# Editing a nanobody against a Demequina M23 peptidase

The target was a family M23 peptidase from Demequina, possibly a single domain of it: MGSRAAIATLVMAWTLLGGLTAEGSPGAMIAPLEPMRAVRLFAAPAQPWAAGHRGIDLRAAVGDPVRAPAGGVVMFAGPVVDRVVVTVDHGDGTVSSFEPVADPPAVGTAVSRGDPVGTVASVAGHCAPQVCLHWGVRVDGRYADPLDLLEGFGPVVLLPAP

The starting nanobody, numbered sequentially along the chain, was: QVQLVETGGGLVQTGGSLRLSCKASGRGFERYSMGWFRQAPGKERDFVAKIFRSNGLTTYADSVKGRFTISRDNASNMVYLLMNNLKPEDTAVYYCAAQLRGSPRFRLPSVYDYWGQGTQVTVSS

Modelled complex:
């Protein structure tokens, strides 16, 4: 399909007809689940080949809607080993991935921020026997902490005493 | 909420190096992702580099990859841009910027909340 370049251009265009001002057009990334309850945080590996956690795990229930954190295009939606993974290309080298997902959208689907990209699947995930959704983010092919991309989230730090 | 002041600009010959510094004042510096942008005369403000707040991941515009290095020191509230192998095309006013709210569109100036006043870099032939 040669329409993705045209779709990306149109996503940036304002339209007065049909109220197509997408809620995701101005910038900020939202959490893929509401409420967002992280149960395992990002842990960059000390070396590229070393153990770590390449995303965050969010507390979930089976069937919870998974929402696109930002606008983009679904670039992958299908089984990987024993679970379905969905990947959304947000542009500028930023890609989200989600697992385990049921009822994923078709590859090539354009999404706006907040659009569903499936539901949390019943297949055992990273948190078994608990249910969670894994959200990974890559920037230029390298894993980033998804909390660094969320509006209003960041490490809570105390300022030095005066 | 944060004030940013750039230093280290100046005139340098092609192939030379400069290190820009950005001092942040105010609270909560470590909660910001930090970026460098540049603006040549008659051009829009262009992305140069970003360093993410939590794991120090860095990303660069294609035109500066391999030549420029962004870094930060949270203890001193400093951000740096080491610029090596400078070219006349690198001539611009360079701006330090702070981003509190995350976005996948972090190469756009509009997603940065605070800006310095800029420092001039001029690369002569």
């Amino acid at each position: 399909m040669g329409s993705r370049a045209a779709i990306a251009t149109l996503v940036m265009a304002w339209t007065l007809l049909g109220g197509l001002t997408a809620e995701g057009s101005p910038g900020a990334m939202i959490a893929p689940l509401e409420p967002m309850r992280a149960v395992r945080l990002f842990a960059a590996p000390a070396q590229p080949w070393a153990a770590g956690h390449r995303g965050i795990d969010l507390r979930a229930a089976v069937g919870d809607p998974v929402r696109a954190p930002a606008g983009g295009v679904v670039m992958f939606a299908g089984p990987v080993v024993d679970r379905v993974v969905v990947t959304v290309d947000h542009g500028d080298g930023t890609v989200s991935s989600f697992e385990p997902v049921a009822d994923p959208p078709a590859v090539g689907t354009a999404v706006s921020r907040g659009d569903p990209v499936g539901t949390v699947a019943s297949v055992a995930g990273h948190c078994a026997p608990q249910v969670c959704l894994h959200w990974g983010v890559r920037v230029d092919g390298r894993y980033a902490d998804p909390l660094d991309l969320l509006e209003g989230f960041g490490p809570v730090v105390l300022l030095p005493a005066p | 909420q944060v004030q940013l002041v750039e230093t280290g600009g100046g005139l340098v010959q092609t192939g030379g190096s400069l290190r820009l510094s950005c001092k942040a004042s105010g609270r909560g510096f470590e909660r910001y992702s930090m970026g460098w942008f540049r603006q040549a005369p008659g051009k829009e403000r262009d992305f140069v580099a970003k360093i993410f707040r939590s794991n120090g991941l860095t990303t660069y515009a294609d035109s500066v990859k391999g030549r420029f290095t962004i870094s930060r020191d949270n203890a001193s509230n400093m951000v740096y841009l080491l610029m090596n192998n400078l070219k006349p095309e690198d001539t611009a006013v360079y701006y330090c910027a702070a981003q509190l709210r995350g976005s996948p569109r972090f190469r756009l100036p509009s997603v940065y909340d605070y800006w310095g006043q800029g420092t001039q870099v001029t690369v002569s032939s």

All structures and binding outcomes here were computed, and none was measured.

## Step 1: L57F

With L57F applied to the binder, predicted binding went up. In CDR2, L57 had rested against target R142 and A144. The phenylalanine kept both and also reached V139 and Y143 as the pose shifted, so the broader ring probably covered this patch better. This variant became the template, the design on which further edits were made.

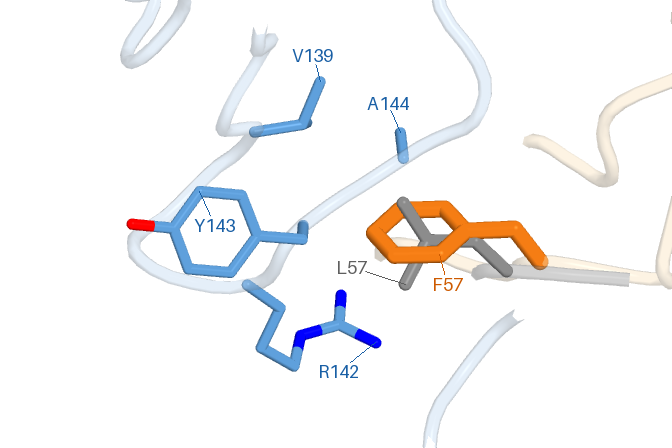
L57F, with the old side chain in gray, the new one in orange, and target V139, R142, Y143 and A144 in blue. Dashes in these pictures mark polar contacts in a single prediction; the text counts only contacts that most of the models share.

## Step 2: F52R

Taken alone, F52R was predicted to bind far less tightly than the template. F52, in CDR2, had lain against target D148 and L149, and with arginine no reliable binding pose emerged. The nearby aspartate might seem to invite a positive charge, but the ring's nonpolar packing apparently mattered more.

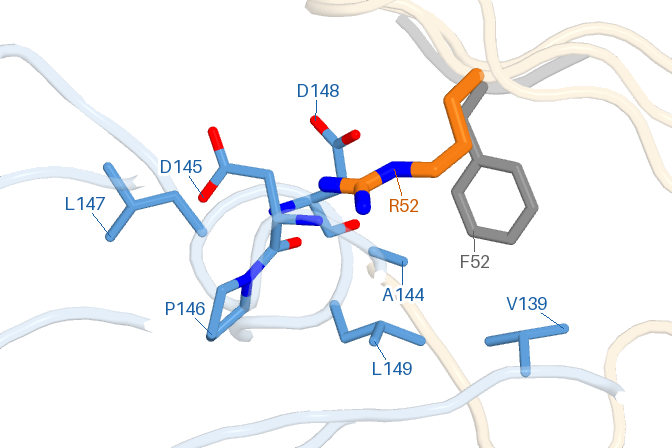
F52R, laid onto the template's pose, near target V139, D145, D148 and L149.

## Step 3: F57Q

All told, the F57Q variant bound far more weakly in the prediction. The ring had spanned target V139 and R142 through A144, whereas the glutamine variant could not be placed with confidence. A flexible polar amide was probably a poor substitute for a flat hydrophobic face.

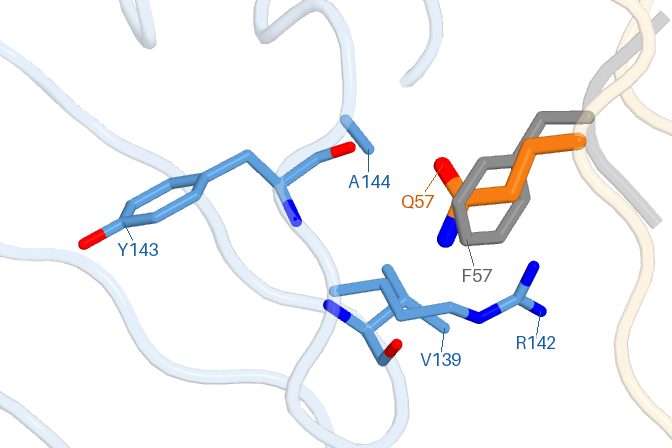
F57Q beside target V139, R142, Y143 and A144.

## Step 4: F52L and F57Y

The variant with F52L and F57Y showed greatly reduced predicted binding. It shrank the side chain facing target D148 and L149 and added a hydroxyl to the ring facing V139 and R142 through A144. No dependable pose resulted, and this step alone could not divide the blame.

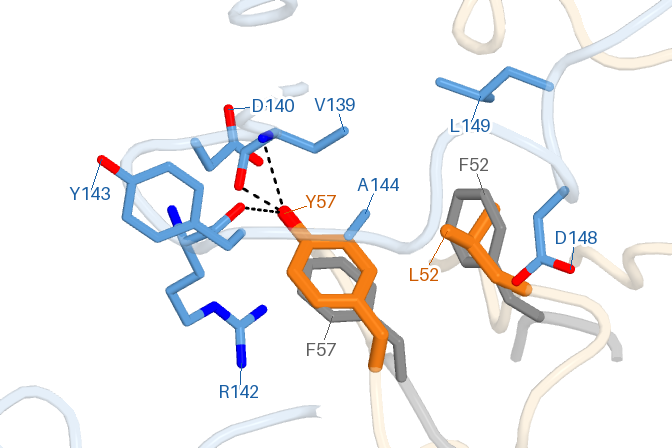
F52L and F57Y among target V139, R142, Y143, A144, D148 and L149.

## Step 5: F57Y

When only F57Y was applied, predicted binding again fell steeply. Phenylalanine's packing around target V139 and A144 gave way to an uncertain pose, so one hydroxyl was enough to do the damage. It may have lacked room, or been buried without a hydrogen-bond partner. The effect of F52L alone remained unknown.

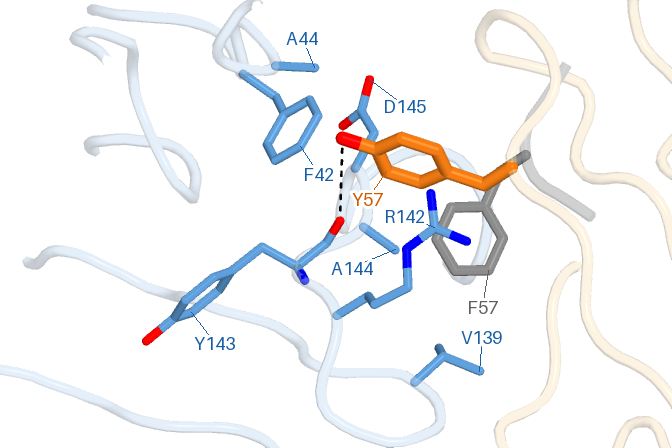
F57Y near target F42, A44, V139 and R142 through D145.

## Step 6: S103N

On its own, S103N was expected to bind less tightly than the template. S103, in CDR3, had hydrogen-bonded to the backbone of target G27. Asparagine kept that bond and added packing against G27, so the contacts did not explain the loss. The template kept its serine.

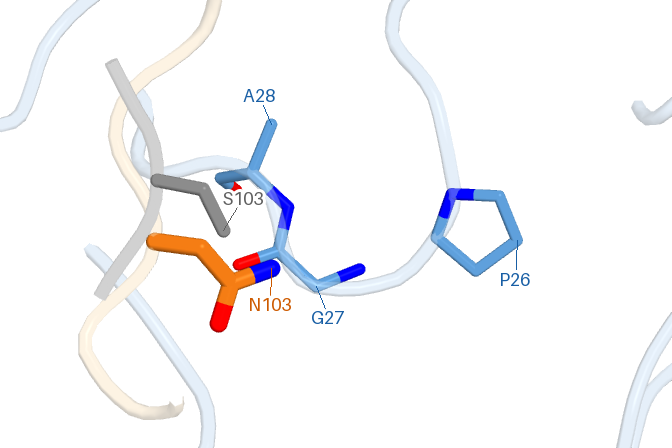
S103N next to target P26, G27 and A28.

## Step 7: R107N

Overall, the R107N variant was modelled as binding much more weakly. R107, in CDR3, had packed against target D92, made backbone hydrogen bonds with it, and formed a salt bridge with target D140. The asparagine variant had no trustworthy pose, plausibly because a short, neutral side chain could not link the two acidic residues.

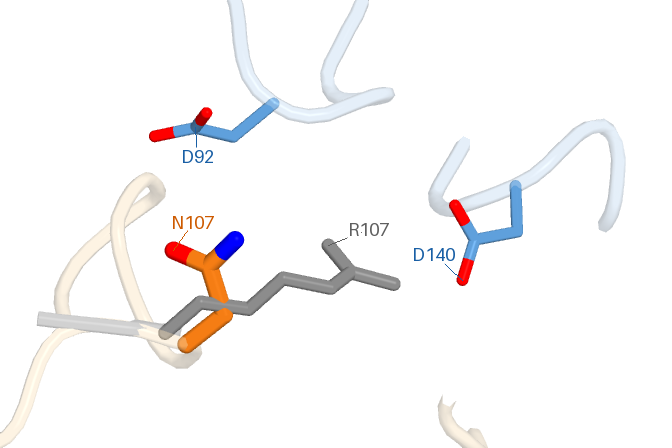
R107N with target D92 and D140.

## Step 8: R107F

The R107F variant showed sharply reduced computed binding. Its pose was also unresolved. Phenylalanine offered bulk but no charge or side-chain hydrogen bonding for target D92 and D140, which suggested that size alone could not replace arginine.

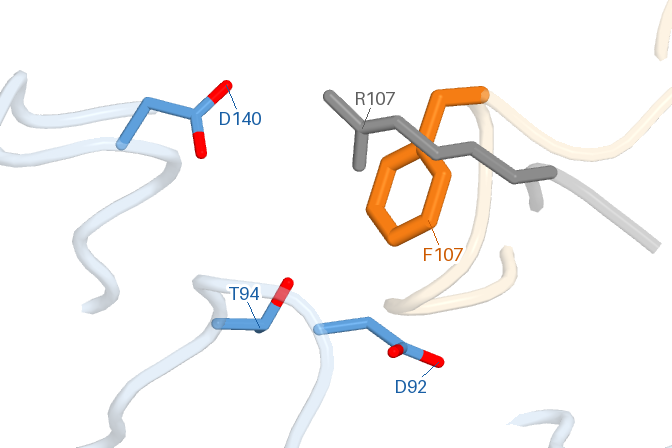
R107F with target D92, T94 and D140.

## Step 9: G102E

Once G102E was introduced, predicted binding dropped a long way. G102, in CDR3, had only grazed two target stretches, G27 through M29 and D148 through L150, and glutamate left no convincing pose. The glycine probably sat in a narrow gap, where a long side chain would be crowded and an acid could also be repelled by D148.

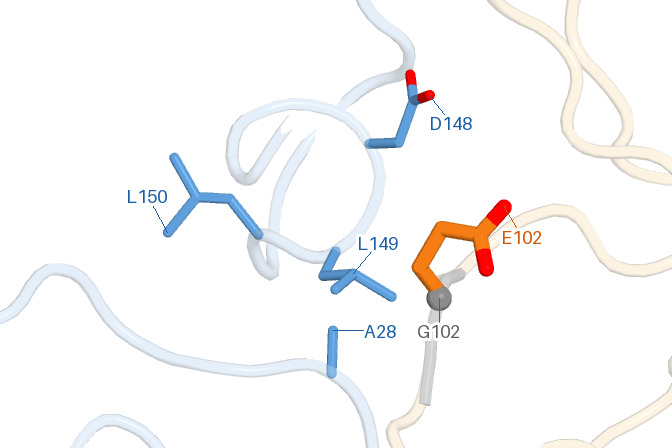
G102E among target A28, D148, L149 and L150.

## Step 10: P104I

By itself, P104I was predicted to bind far more tightly than the template. P104, in CDR3, had nestled against target M29, A70, H90 and T94, with a backbone hydrogen bond to T94. Isoleucine packed against M29 and T94 and made a backbone-to-backbone bond with target G27, while binder G102 gained one with target L150.

Proline has no backbone NH, so replacing it likely supplied a donor and let the loop settle while staying hydrophobic. P104I joined L57F in the template.

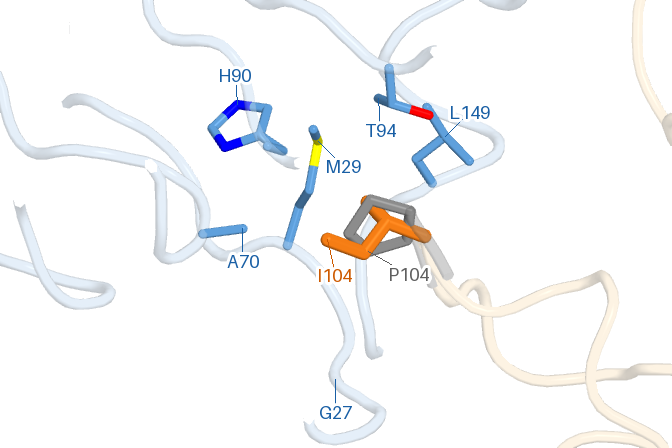
P104I with target G27, M29, A70, H90, T94 and L149.

## Step 11: V111W

On balance, the V111W variant bound more weakly in the model. V111, in CDR3, had just brushed target P26. Tryptophan leaned on target G27, and binder I104 picked up target L149. These added contacts did not account for the decline, though the large ring may have been awkward for the loop to accommodate.

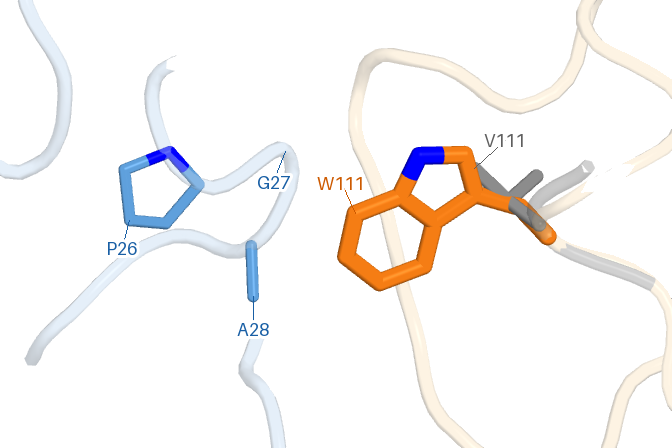
V111W near target P26, G27 and A28.

## Step 12: F57G

The F57G variant showed much poorer predicted binding. Packing against target V139 and R142 through A144 vanished, with no stable contact in its place. Binder T58 also lost its backbone hydrogen bond to R142, suggesting that the ring helped hold its neighbour in position.

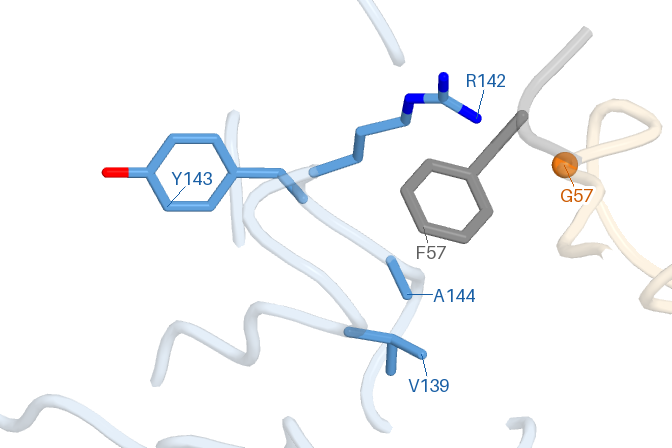
F57G opposite target V139, R142, Y143 and A144.

## Step 13: S103N

When S103N was applied to the template carrying I104, predicted binding rose. Serine's bond to the backbone of target G27 was replaced by hydrogen bonds to target S25 and the P26 backbone, plus packing against G27. Binder R105 also came to rest on G27.

The same edit had lost in step 6, and the two templates differed only by P104I. That change probably positioned the loop so that the amide could reach new partners. S103N was carried forward.

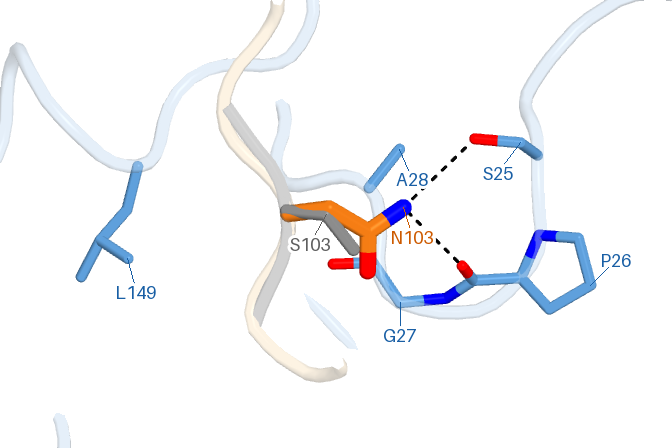
S103N, with the old binder laid onto the new pose, beside target S25 through A28 and L149.

## Step 14: G102T

Taken alone, G102T was expected to bind less tightly than the template. Threonine packed against target D148 and L149 and hydrogen-bonded to the D148 backbone, but glycine's backbone bond to target L150 disappeared. Binder N103 also lost target S25, and binder R105 lost target G27. Even a small side chain seemed to displace the loop.

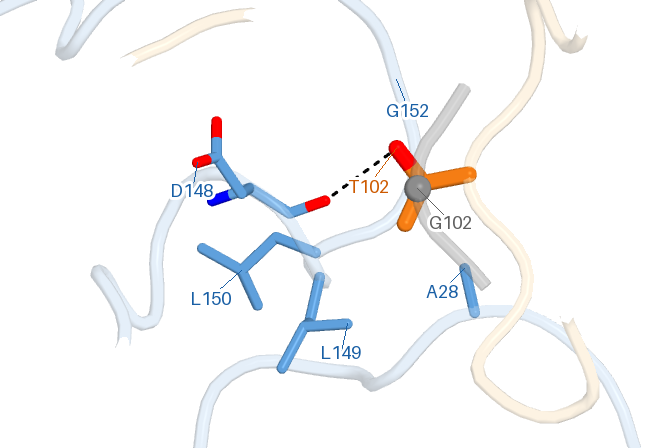
G102T among target A28, D148, L149, L150 and G152.

## Step 15: T59D

All told, the T59D variant was computed to bind more weakly. T59, in CDR2, had hydrogen-bonded to target D140. Aspartate gained a salt bridge with target R142 but put a negative charge beside D140, and the repulsion and lost bond likely outweighed the gain.

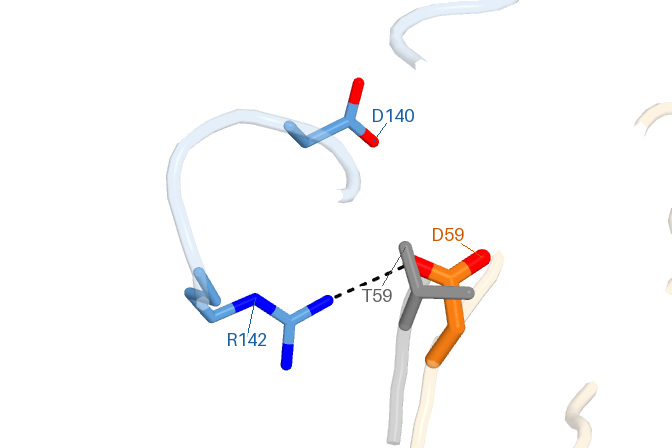
T59D with target D140 and R142.

## Step 16: T59D and G102D

The variant with T59D and G102D showed severely reduced predicted binding. The original residues had hydrogen-bonded to target D140 and L150, respectively, and the new pair gave no credible pose. T59D alone had cost less, so G102D probably added harm, in keeping with the other replacements of that glycine.

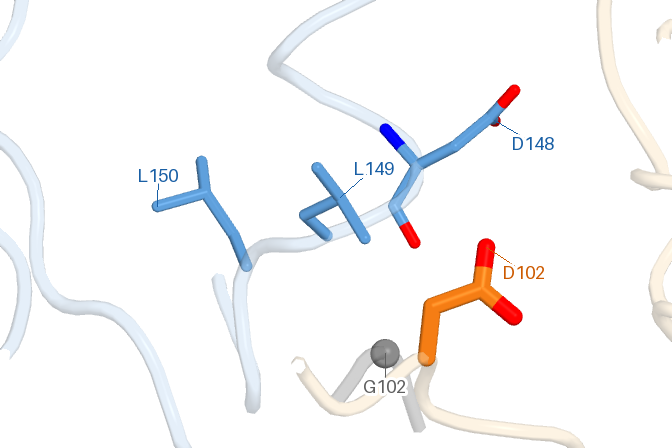
G102D, with the variant laid onto the template's pose, near target D148, L149 and L150.

## Step 17: T58D and R105K

With T58D and R105K applied together, predicted binding went up. In CDR2, D58 kept threonine's backbone hydrogen bond to target R142 and added a salt bridge with it. In CDR3, K105 kept arginine's packing against target P26 and G27 and added a salt bridge with target D92. Binder L100 also gained contact with target F153. Either charge pair could have helped, but neither edit was tried alone. Both were kept.

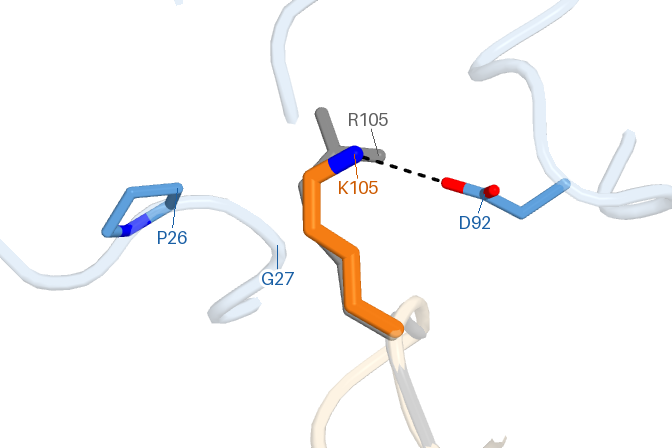
R105K beside target P26, G27 and D92.

## The resulting design: L57F, T58D, S103N, P104I and R105K

The best design carried these five edits and was predicted to bind far better than the starting nanobody, with a confidently modelled interface.

Its sequence was: QVQLVETGGGLVQTGGSLRLSCKASGRGFERYSMGWFRQAPGKERDFVAKIFRSNGFDTYADSVKGRFTISRDNASNMVYLLMNNLKPEDTAVYYCAAQLRGNIKFRLPSVYDYWGQGTQVTVSS

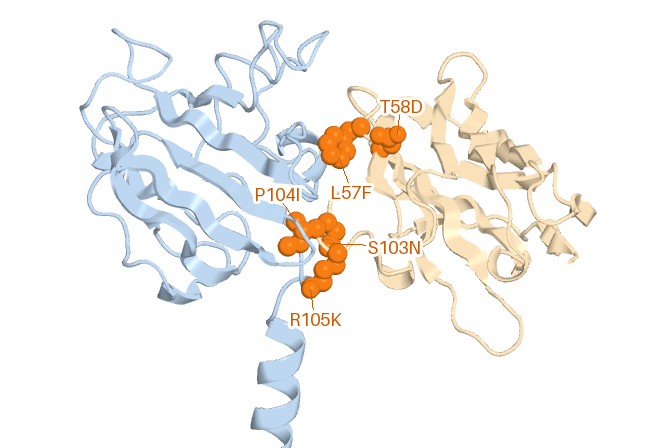
The whole final complex, with the target in pale blue, the binder in pale orange, and side chains that differ from the start as orange spheres.

## What the predictions favored

In CDR2, the predictions favored phenylalanine at 52, against target D148 and L149, and at 57, across target V139 and R142 through A144. Aspartate at 58 paired with target R142, while neutral threonine at 59 suited target D140. Binder R53 and S54 also engaged target D148, though neither was varied.

In CDR3, they favored glycine at 102 for a close backbone approach to target L150, and isoleucine at 104 for hydrophobic packing with a free backbone NH. Asparagine at 103 helped only once I104 was present. Positive side chains met the target's acids, with K105 at D92 and R107 at D140.

The changes to avoid were arginine at 52, a polar group or no side chain at 57, an acid at 59, side chains at 102, neutral replacements at 107 and tryptophan at 111. Extra contacts alone did not ensure better predicted binding, and the best design added its own while keeping the two rings, the glycine and R107 in place.